# Shaping a nanobody against a bacterial acetyltransferase

The nanobody covers a stretch of strands and adjoining loops on a bacterial acetyltransferase, a surface that mixes aromatic, aliphatic and polar side chains. All structures and outcomes here are computed, and none has been checked by experiment.

Target sequence: MTSVEPDARPSSESHAIDVEPVRTPEELELVYEIRREVFDQEQHLTTWVRDFPEDEHSLNVLAWMDGQAVGTGRVSLWGDEAQIAWVAVRKPYRGQGVGRAVMHYLIRWAREHGARIVTLNAQTHALGFYQKLGFRPIGRPFYMAHIEHQLMELELRPREAEGGVA

Starting nanobody: QVQLVETGGGLVQPGGSLRLSCAASGFPFEYSYMGWARQVPGKGLEWVSYITFRGSALYQDSVKGRFTISRDNAKSTVYLQMNSLKPEDTAVYYCATIIAFASAGGYHVSWGQGTQVTVSS

Here is the predicted structure of the unmutated complex.
Amino acid sequence: MTSVEPDARPSSESHAIDVEPVRTPEELELVYEIRREVFDQEQHLTTWVRDFPEDEHSLNVLAWMDGQAVGTGRVSLWGDEAQIAWVAVRKPYRGQGVGRAVMHYLIRWAREHGARIVTLNAQTHALGFYQKLGFRPIGRPFYMAHIEHQLMELELRPREAEGGVA
Amino acid sequence: QVQLVETGGGLVQPGGSLRLSCAASGFPFEYSYMGWARQVPGKGLEWVSYITFRGSALYQDSVKGRFTISRDNAKSTVYLQMNSLKPEDTAVYYCATIIAFASAGGYHVSWGQGTQVTVSS
């Protein structure tokens, strides 16, 4: 199952979604709780929910709705390329735009920190979600752990098309 | 199953050079970030260099200008050219592959068995 879903509630009542950088150890524990809930307990994909040793140019975020942490995502900067990983929304809060809000924040952060390209490996059943955000598939799908994935890319600023602007 | 096999380590004098190679199989090498980490005696594991699947390279500050990472996707091989070696570079060097997943549990990291580099006069 996907950790993100399109917003399926075109309603006159909306809930504010606030996406914020993780700043405290307590907030980081909430990130780990959401990762465990979605990727370990629900999807059975991994019991390892902590990050690989951090570089100084990465960011975890939490998405908040009605005072509760309902989603998370991570972006890491590798030179002028950013990678997005660990995108998850708690099951009761899916279909309400949380995943889109997380992605928009992470992409903006990447742009502000000099990334020219953002990449991610998506499960192929979730391609539509990322395509609506402007990502396109690169190369052929591949299998890992019996799950089909597709490398996807969002070009933020083509080098030649934006020449000379710092 | 992922396999990473490092070669090219050895004993070299300060100021010398070595070229490490890592032959990779069992995963989509052309879509993977590849890297080198090292285990310094009595210390923890530290990253040395990474190369993206598009060929952009990143280096730890202590090796910038001396080490060069490269990849040959046709041979599924990543290289680390180490020049101007110092005693502080003495370590077991490990090849690694890193694949980041948006919605499938974050990072998948696999390691090779390591190759010893010793820089001593």

Residues are numbered sequentially along each chain, without an antibody numbering scheme. Each design changes the binder and is compared with the reference, the best design so far.

## 1. Would P28T+G106T make predicted binding better or worse?

Worse. In the reference, binder Pro28 in CDR1 rests against target Phe142, and Gly106 in CDR3 grazes target Ala85 and Trp86. The variant has no reliable pose. Threonine may crowd the glycine's position, but either change could be responsible.

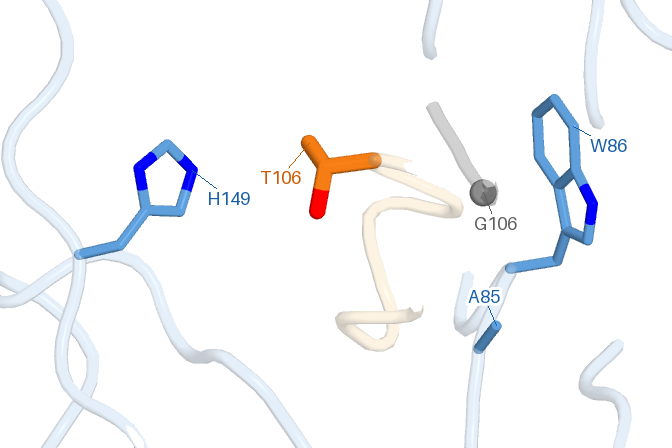
G106T, overlaid on the reference pose near target Ala85, Trp86 and His149, with the old side chain gray, the new orange and the target blue. Only one of the repeated predictions is pictured each time, with dashes for its possible hydrogen bonds; the description keeps to bonds found in a majority of the models.

## 2. Does I99N+A102P raise or lower predicted affinity?

It lowers it sharply, leaving no trustworthy pose. In the reference CDR3, Ile99 meets target Met144, while Ala102 makes backbone hydrogen bonds with target Val87 and Asn121. Proline lacks a backbone NH and could break that pairing, though the polar Asn99 may also contribute.

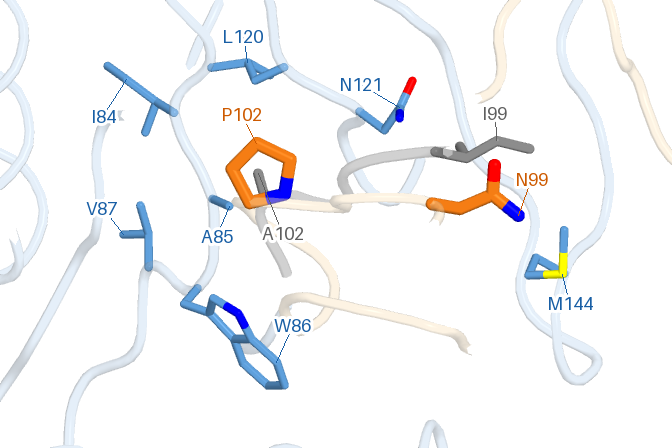
I99N+A102P near target Val87, Asn121 and Met144.

## 3. Is T52S a predicted improvement or a regression?

Neither, so the reference stays. Serine keeps the hydrogen bond from this CDR2 position to target Glu81 but loses threonine's packing against it. Binder Trp111 also leaves target Phe52. The hydroxyl seems to matter more than the methyl.

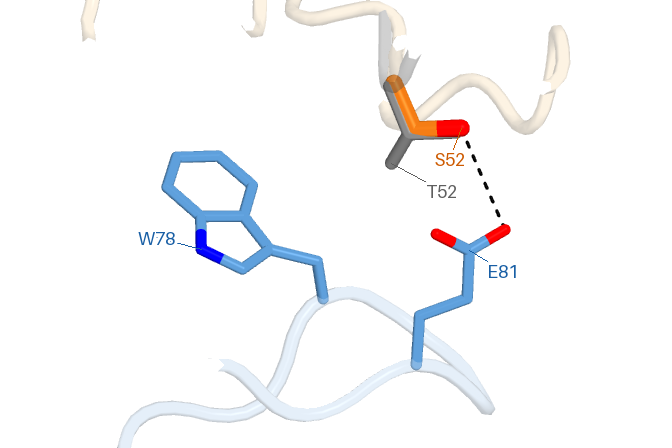
T52S beside target Trp78 and Glu81.

## 4. Would L58V+F101Q strengthen or weaken modelled binding?

It would weaken it, and the pose shifts. The shorter Val58 in CDR2 loses target Trp78. In CDR3, Gln101 keeps the backbone bond to target Trp86 and hydrogen-bonds to His149, but gives up phenylalanine's packing on target Asn121, Phe142 and Met144. Both losses of hydrophobic contact could count.

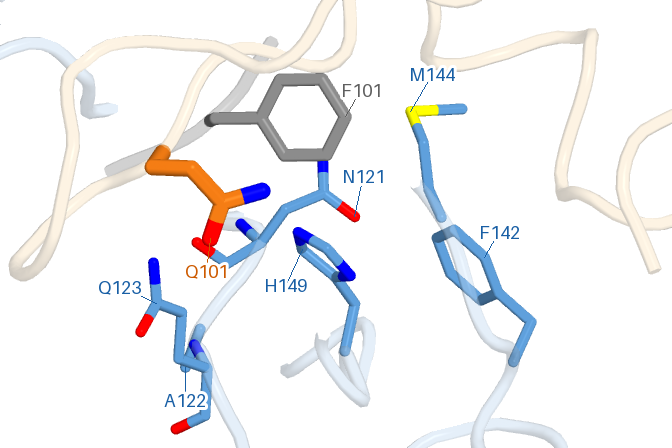
F101Q among target Asn121, Phe142, Met144 and His149.

## 5. Does expected affinity rise or fall with F101D+S103P?

It falls, and no dependable pose emerges. Aspartate puts a charge where binder Phe101 meets a largely hydrophobic patch. Proline stiffens CDR3 where Ser103's backbone bonds to target Gln123. Either could unsettle the loop.

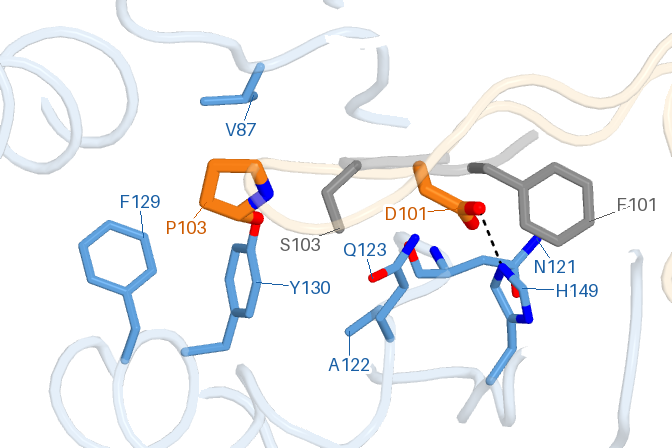
F101D+S103P near target Gln123, Tyr130 and His149.

## 6. Is F101N+S103V a step forward or back in predicted binding?

A step back. Binder Asn101 holds target Trp86 through the backbone and hydrogen-bonds to His149, but loses target Phe142 and Met144. Binder Val103 trades target Gln123 for Phe129 and Tyr130. The new contacts apparently fail to repay those lost.

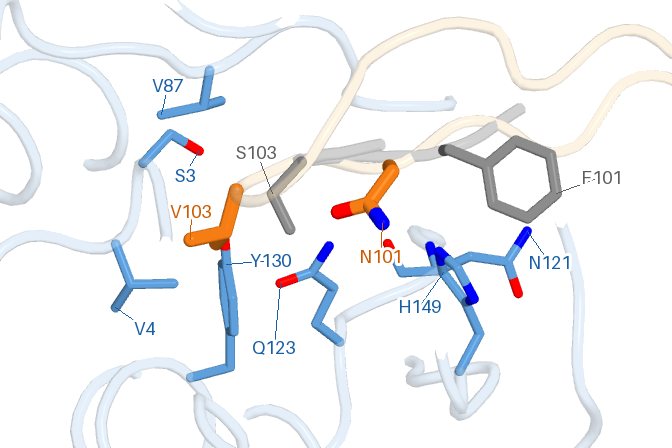
F101N+S103V near target Asn121, Tyr130 and His149.

## 7. Would A100T+A102L help or hurt predicted binding?

It would hurt, and the pose becomes uncertain. Both CDR3 alanines bond to target Asn121 through their backbones, with Ala100 against target Gln83 and Ala102 against Leu120 and Tyr130. Larger side chains may not fit so close in.

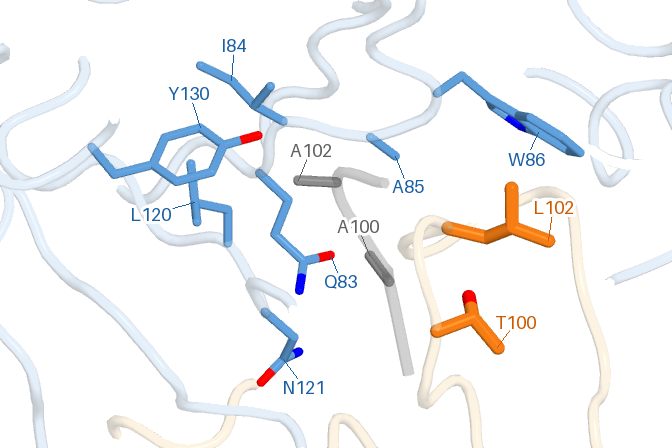
A100T+A102L, overlaid on the reference pose near target Gln83, Leu120 and Asn121.

## 8. What does T52S+F53L do to modelled affinity?

It leaves it about unchanged, and the reference stays. Binder Ser52 again bonds to target Glu81. Its neighbor Leu53 keeps phenylalanine's contact with target Leu151 but loses Thr119, suggesting that a smaller hydrophobic side chain suffices.

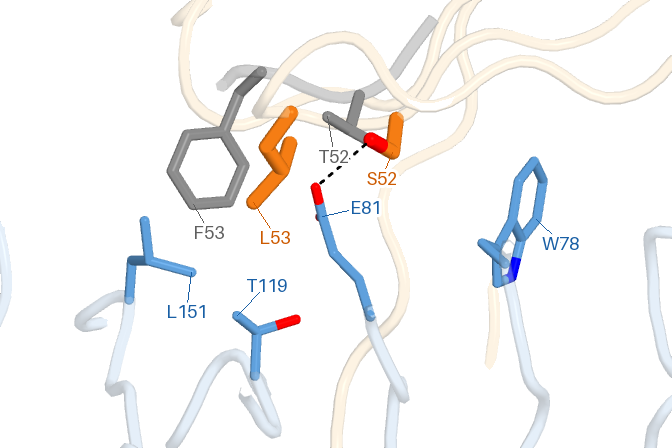
T52S+F53L near target Glu81, Thr119 and Leu151.

## 9. Does Y33N gain or lose ground in predicted binding?

It gains, and becomes the reference. Tyr33 in CDR1 lies against target Trp78 and Gln83 and bonds to Glu81, whereas asparagine bonds to target Glu54. Binder Tyr50 now also reaches Glu54, and binder Ser56 bonds to Glu81. Removing the bulky ring may let CDR2 settle against these acids.

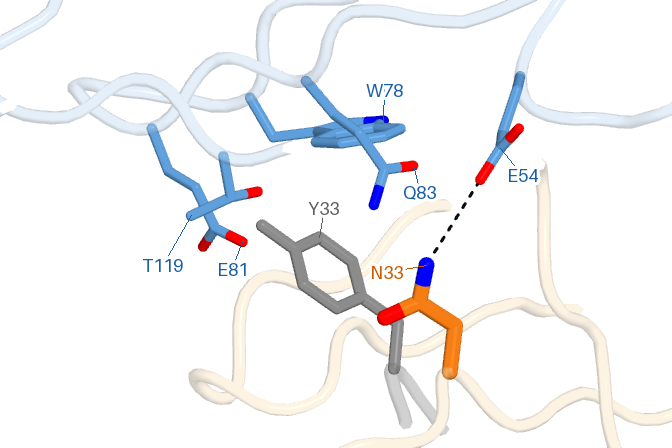
Y33N near target Glu54, Trp78, Glu81 and Gln83.

## 10. Would F101L+A104F be expected to bind better or worse?

Worse. Binder Leu101 keeps the reference's contacts with target Trp86 and His149. Binder Phe104 only brushes target Gln123, which alanine sits against, and binder Tyr107 loses target Arg74. The added bulk may displace CDR3, though neither change is tested alone.

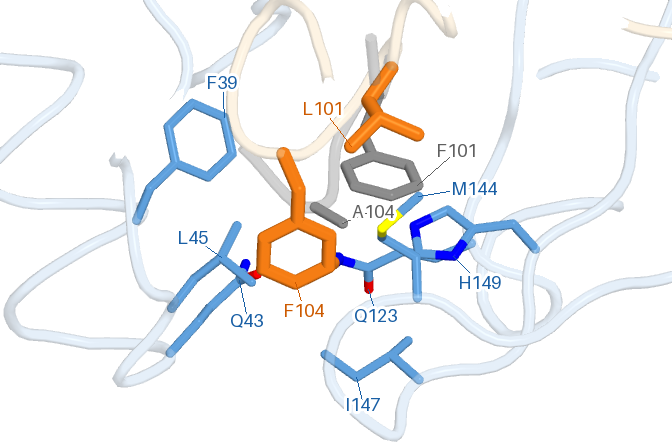
F101L+A104F near target Gln43, Gln123 and His149.

## 11. Does Y31K+N33S increase or decrease predicted affinity?

It decreases it greatly. In CDR1, Lys31 forms a salt bridge with target Glu81, abandoning tyrosine's place on target Gly139 and Leu151. Ser33 loses the bond to target Glu54. The pose shifts, and binder Trp47 and Tyr50 leave target Pro53. One salt bridge seems a poor trade for all this.

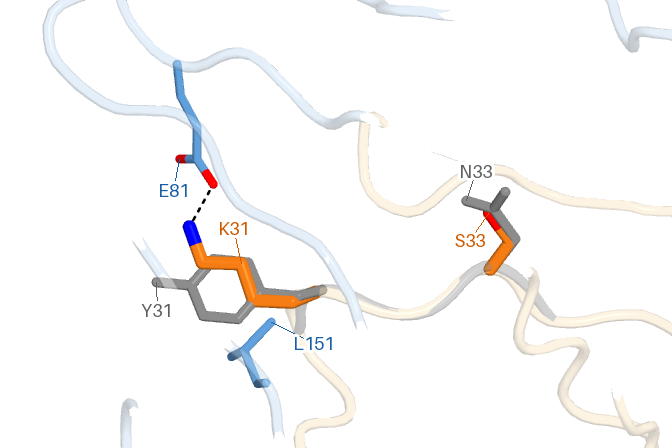
Y31K+N33S near target Glu81 and Leu151, with the old binder overlaid on the new pose.

## 12. Is Y50F an advance or a setback for modelled binding?

Neither, so it is not kept. The CDR2 ring still lies against target Phe52, Pro53, Glu54 and Trp78. Its hydrogen bond to Glu54 goes, as does binder Ser56's to target Glu81. The hydroxyl appears dispensable.

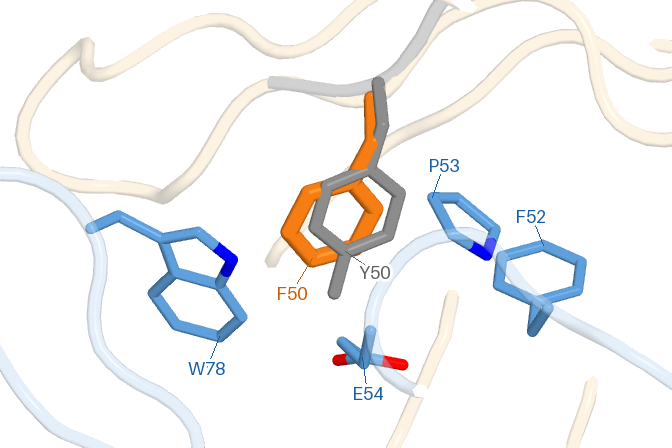
Y50F among target Phe52, Pro53, Glu54 and Trp78.

## 13. Would N33D+L58W make predicted binding tighter or looser?

About the same, and the reference stays. Binder Asp33 bonds to target Gln83 instead of Glu54, which shares its charge. Binder Trp58 keeps target Trp78 but loses His57. Binder Ala100 gains contacts while Tyr50 loses some, and these may cancel.

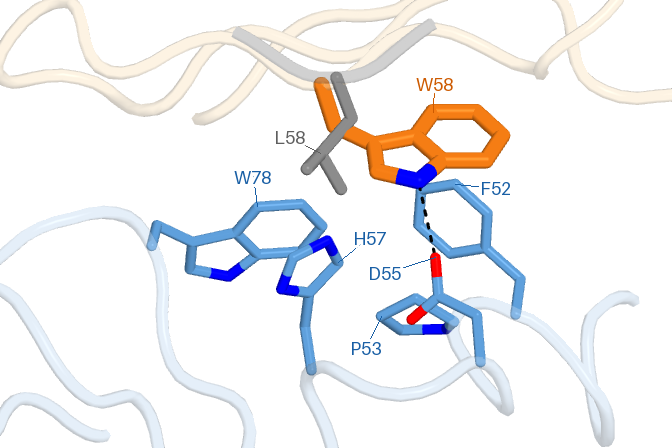
L58W near target Pro53, His57 and Trp78.

## 14. How does A102K affect expected affinity?

It reduces it severely, with no credible pose. Binder Ala102 tucks against target Leu120 while its backbone bonds to target Trp86, Val87 and Asn121. A long, charged side chain probably cannot fit, consistent with the earlier designs carrying proline or leucine here.

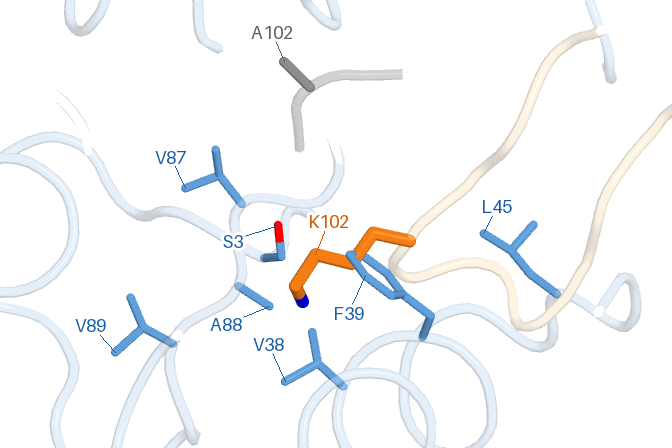
A102K, overlaid on the reference pose near target Phe39, Leu45 and Val87.

## 15. Is Y50F+S56N predicted to outperform or trail the reference?

It outperforms it and takes its place. In CDR2, Asn56 keeps serine's bond to target Glu81, packs against target Trp78 and bonds to that residue's backbone. Binder Phe50 retains target Phe52 and Trp78 but loses Pro53 and Glu54. Since Y50F alone is neutral, asparagine's longer reach is the likely benefit.

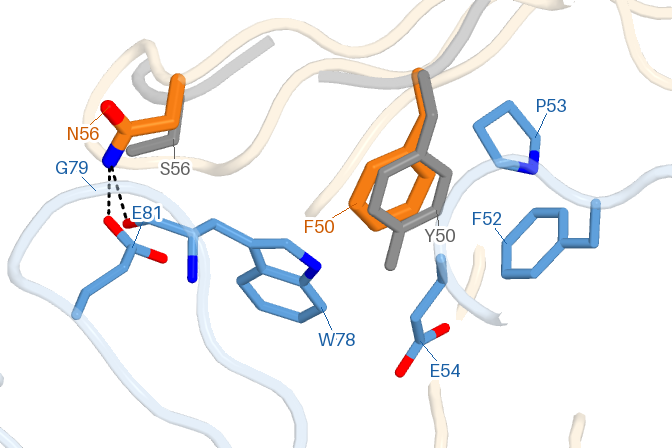
Y50F+S56N near target Phe52, Trp78 and Glu81.

## 16. Would T52K+N56F improve or impair modelled binding?

It would impair it. Both new side chains touch target Trp78, but both lose their hydrogen bonds to target Glu81, and binder Phe56 also loses the bond to Trp78's backbone. Lysine forms no salt bridge. Compact polar groups seem to suit this spot better.

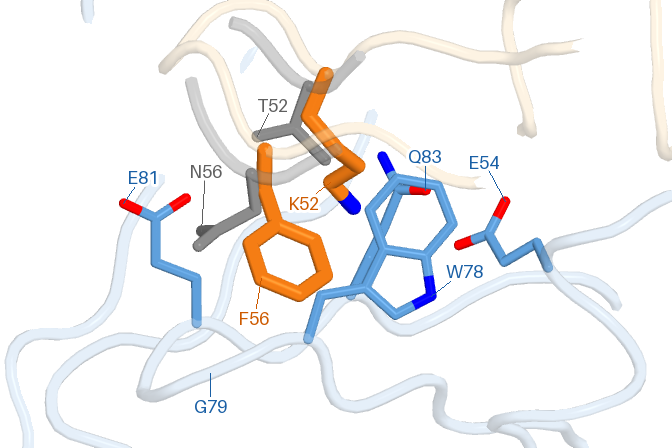
T52K+N56F beside target Trp78 and Glu81.

## 17. Does predicted affinity go up or down with L58R+Y107R?

Down. Tyr107 in CDR3 touches target Phe52 and bonds to Glu54 and Arg74. Arginine instead meets target Trp86 and brings a like charge near Arg74, a plausible penalty. Binder Arg58 keeps target Trp78 and bonds to Leu77's backbone but loses His57, so it may contribute too.

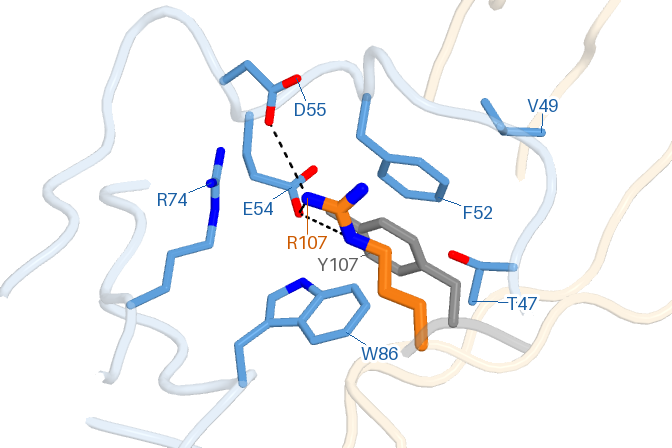
Y107R near target Phe52, Glu54, Arg74 and Trp86.

## 18. Is P28D+T52S a predicted improvement or a regression?

An improvement, and it becomes the reference. Binder Asp28 leaves target Phe142 and only skims Gly139 and Arg140, while binder Ser52 keeps target Trp78 and the Glu81 bond. Binder Phe101 regains target Phe142 and Met144 as Ile99 loses Met144. That repacking may help, but the changed residues' own contacts do not explain the gain.

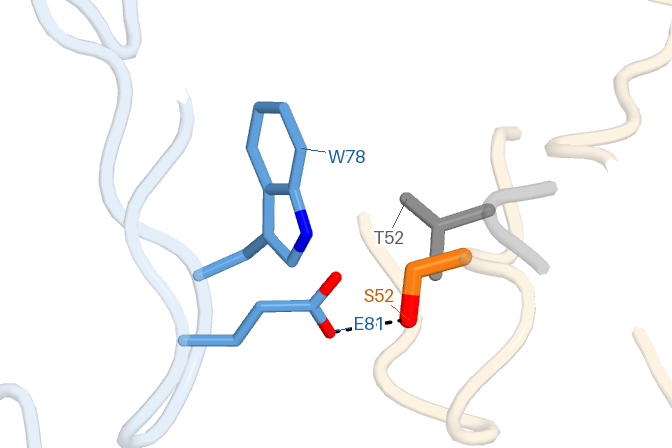
T52S beside target Trp78 and Glu81.

## What does this target want from a binder?

The best design carries P28D+Y33N+Y50F+T52S+S56N. Its interface is confidently modelled, and its predicted binding is far better than the starting nanobody's.

Final nanobody: QVQLVETGGGLVQPGGSLRLSCAASGFDFEYSNMGWARQVPGKGLEWVSFISFRGNALYQDSVKGRFTISRDNAKSTVYLQMNSLKPEDTAVYYCATIIAFASAGGYHVSWGQGTQVTVSS

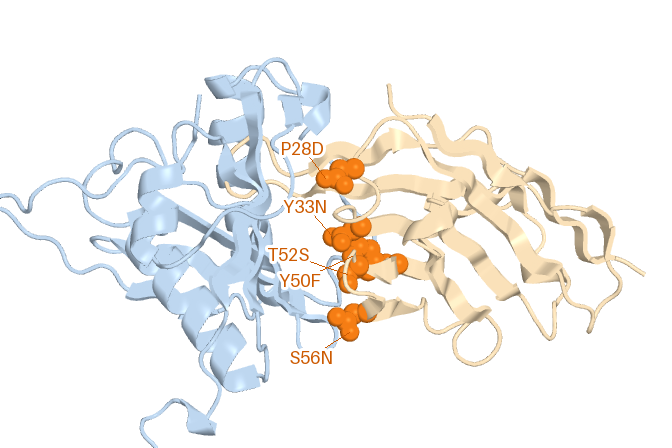
The final complex, with the target pale blue, the binder pale orange and the changed side chains as orange spheres.

The predictions favor a CDR3 whose backbone, at positions 100 to 102, pairs with target Trp86, Val87 and Asn121. They favor alanine at 102 and phenylalanine at 101, against target Phe142, Met144 and His149.

In CDR2, they favor compact polar residues at 52 and 56 that bond to target Glu81, with hydrophobic residues at 50 and 58 against target Trp78. Binder positions 31 and 53 cover target Leu151 with an aromatic or, at 53, a leucine. Asparagine suits binder position 33 better than tyrosine.

The changes to avoid, mostly inferred from paired changes, are bulk or proline near the CDR3 tip, polar replacements for binder Phe101, positive charge beside target Arg74, and lysines that trade existing contacts for proximity to target Glu81.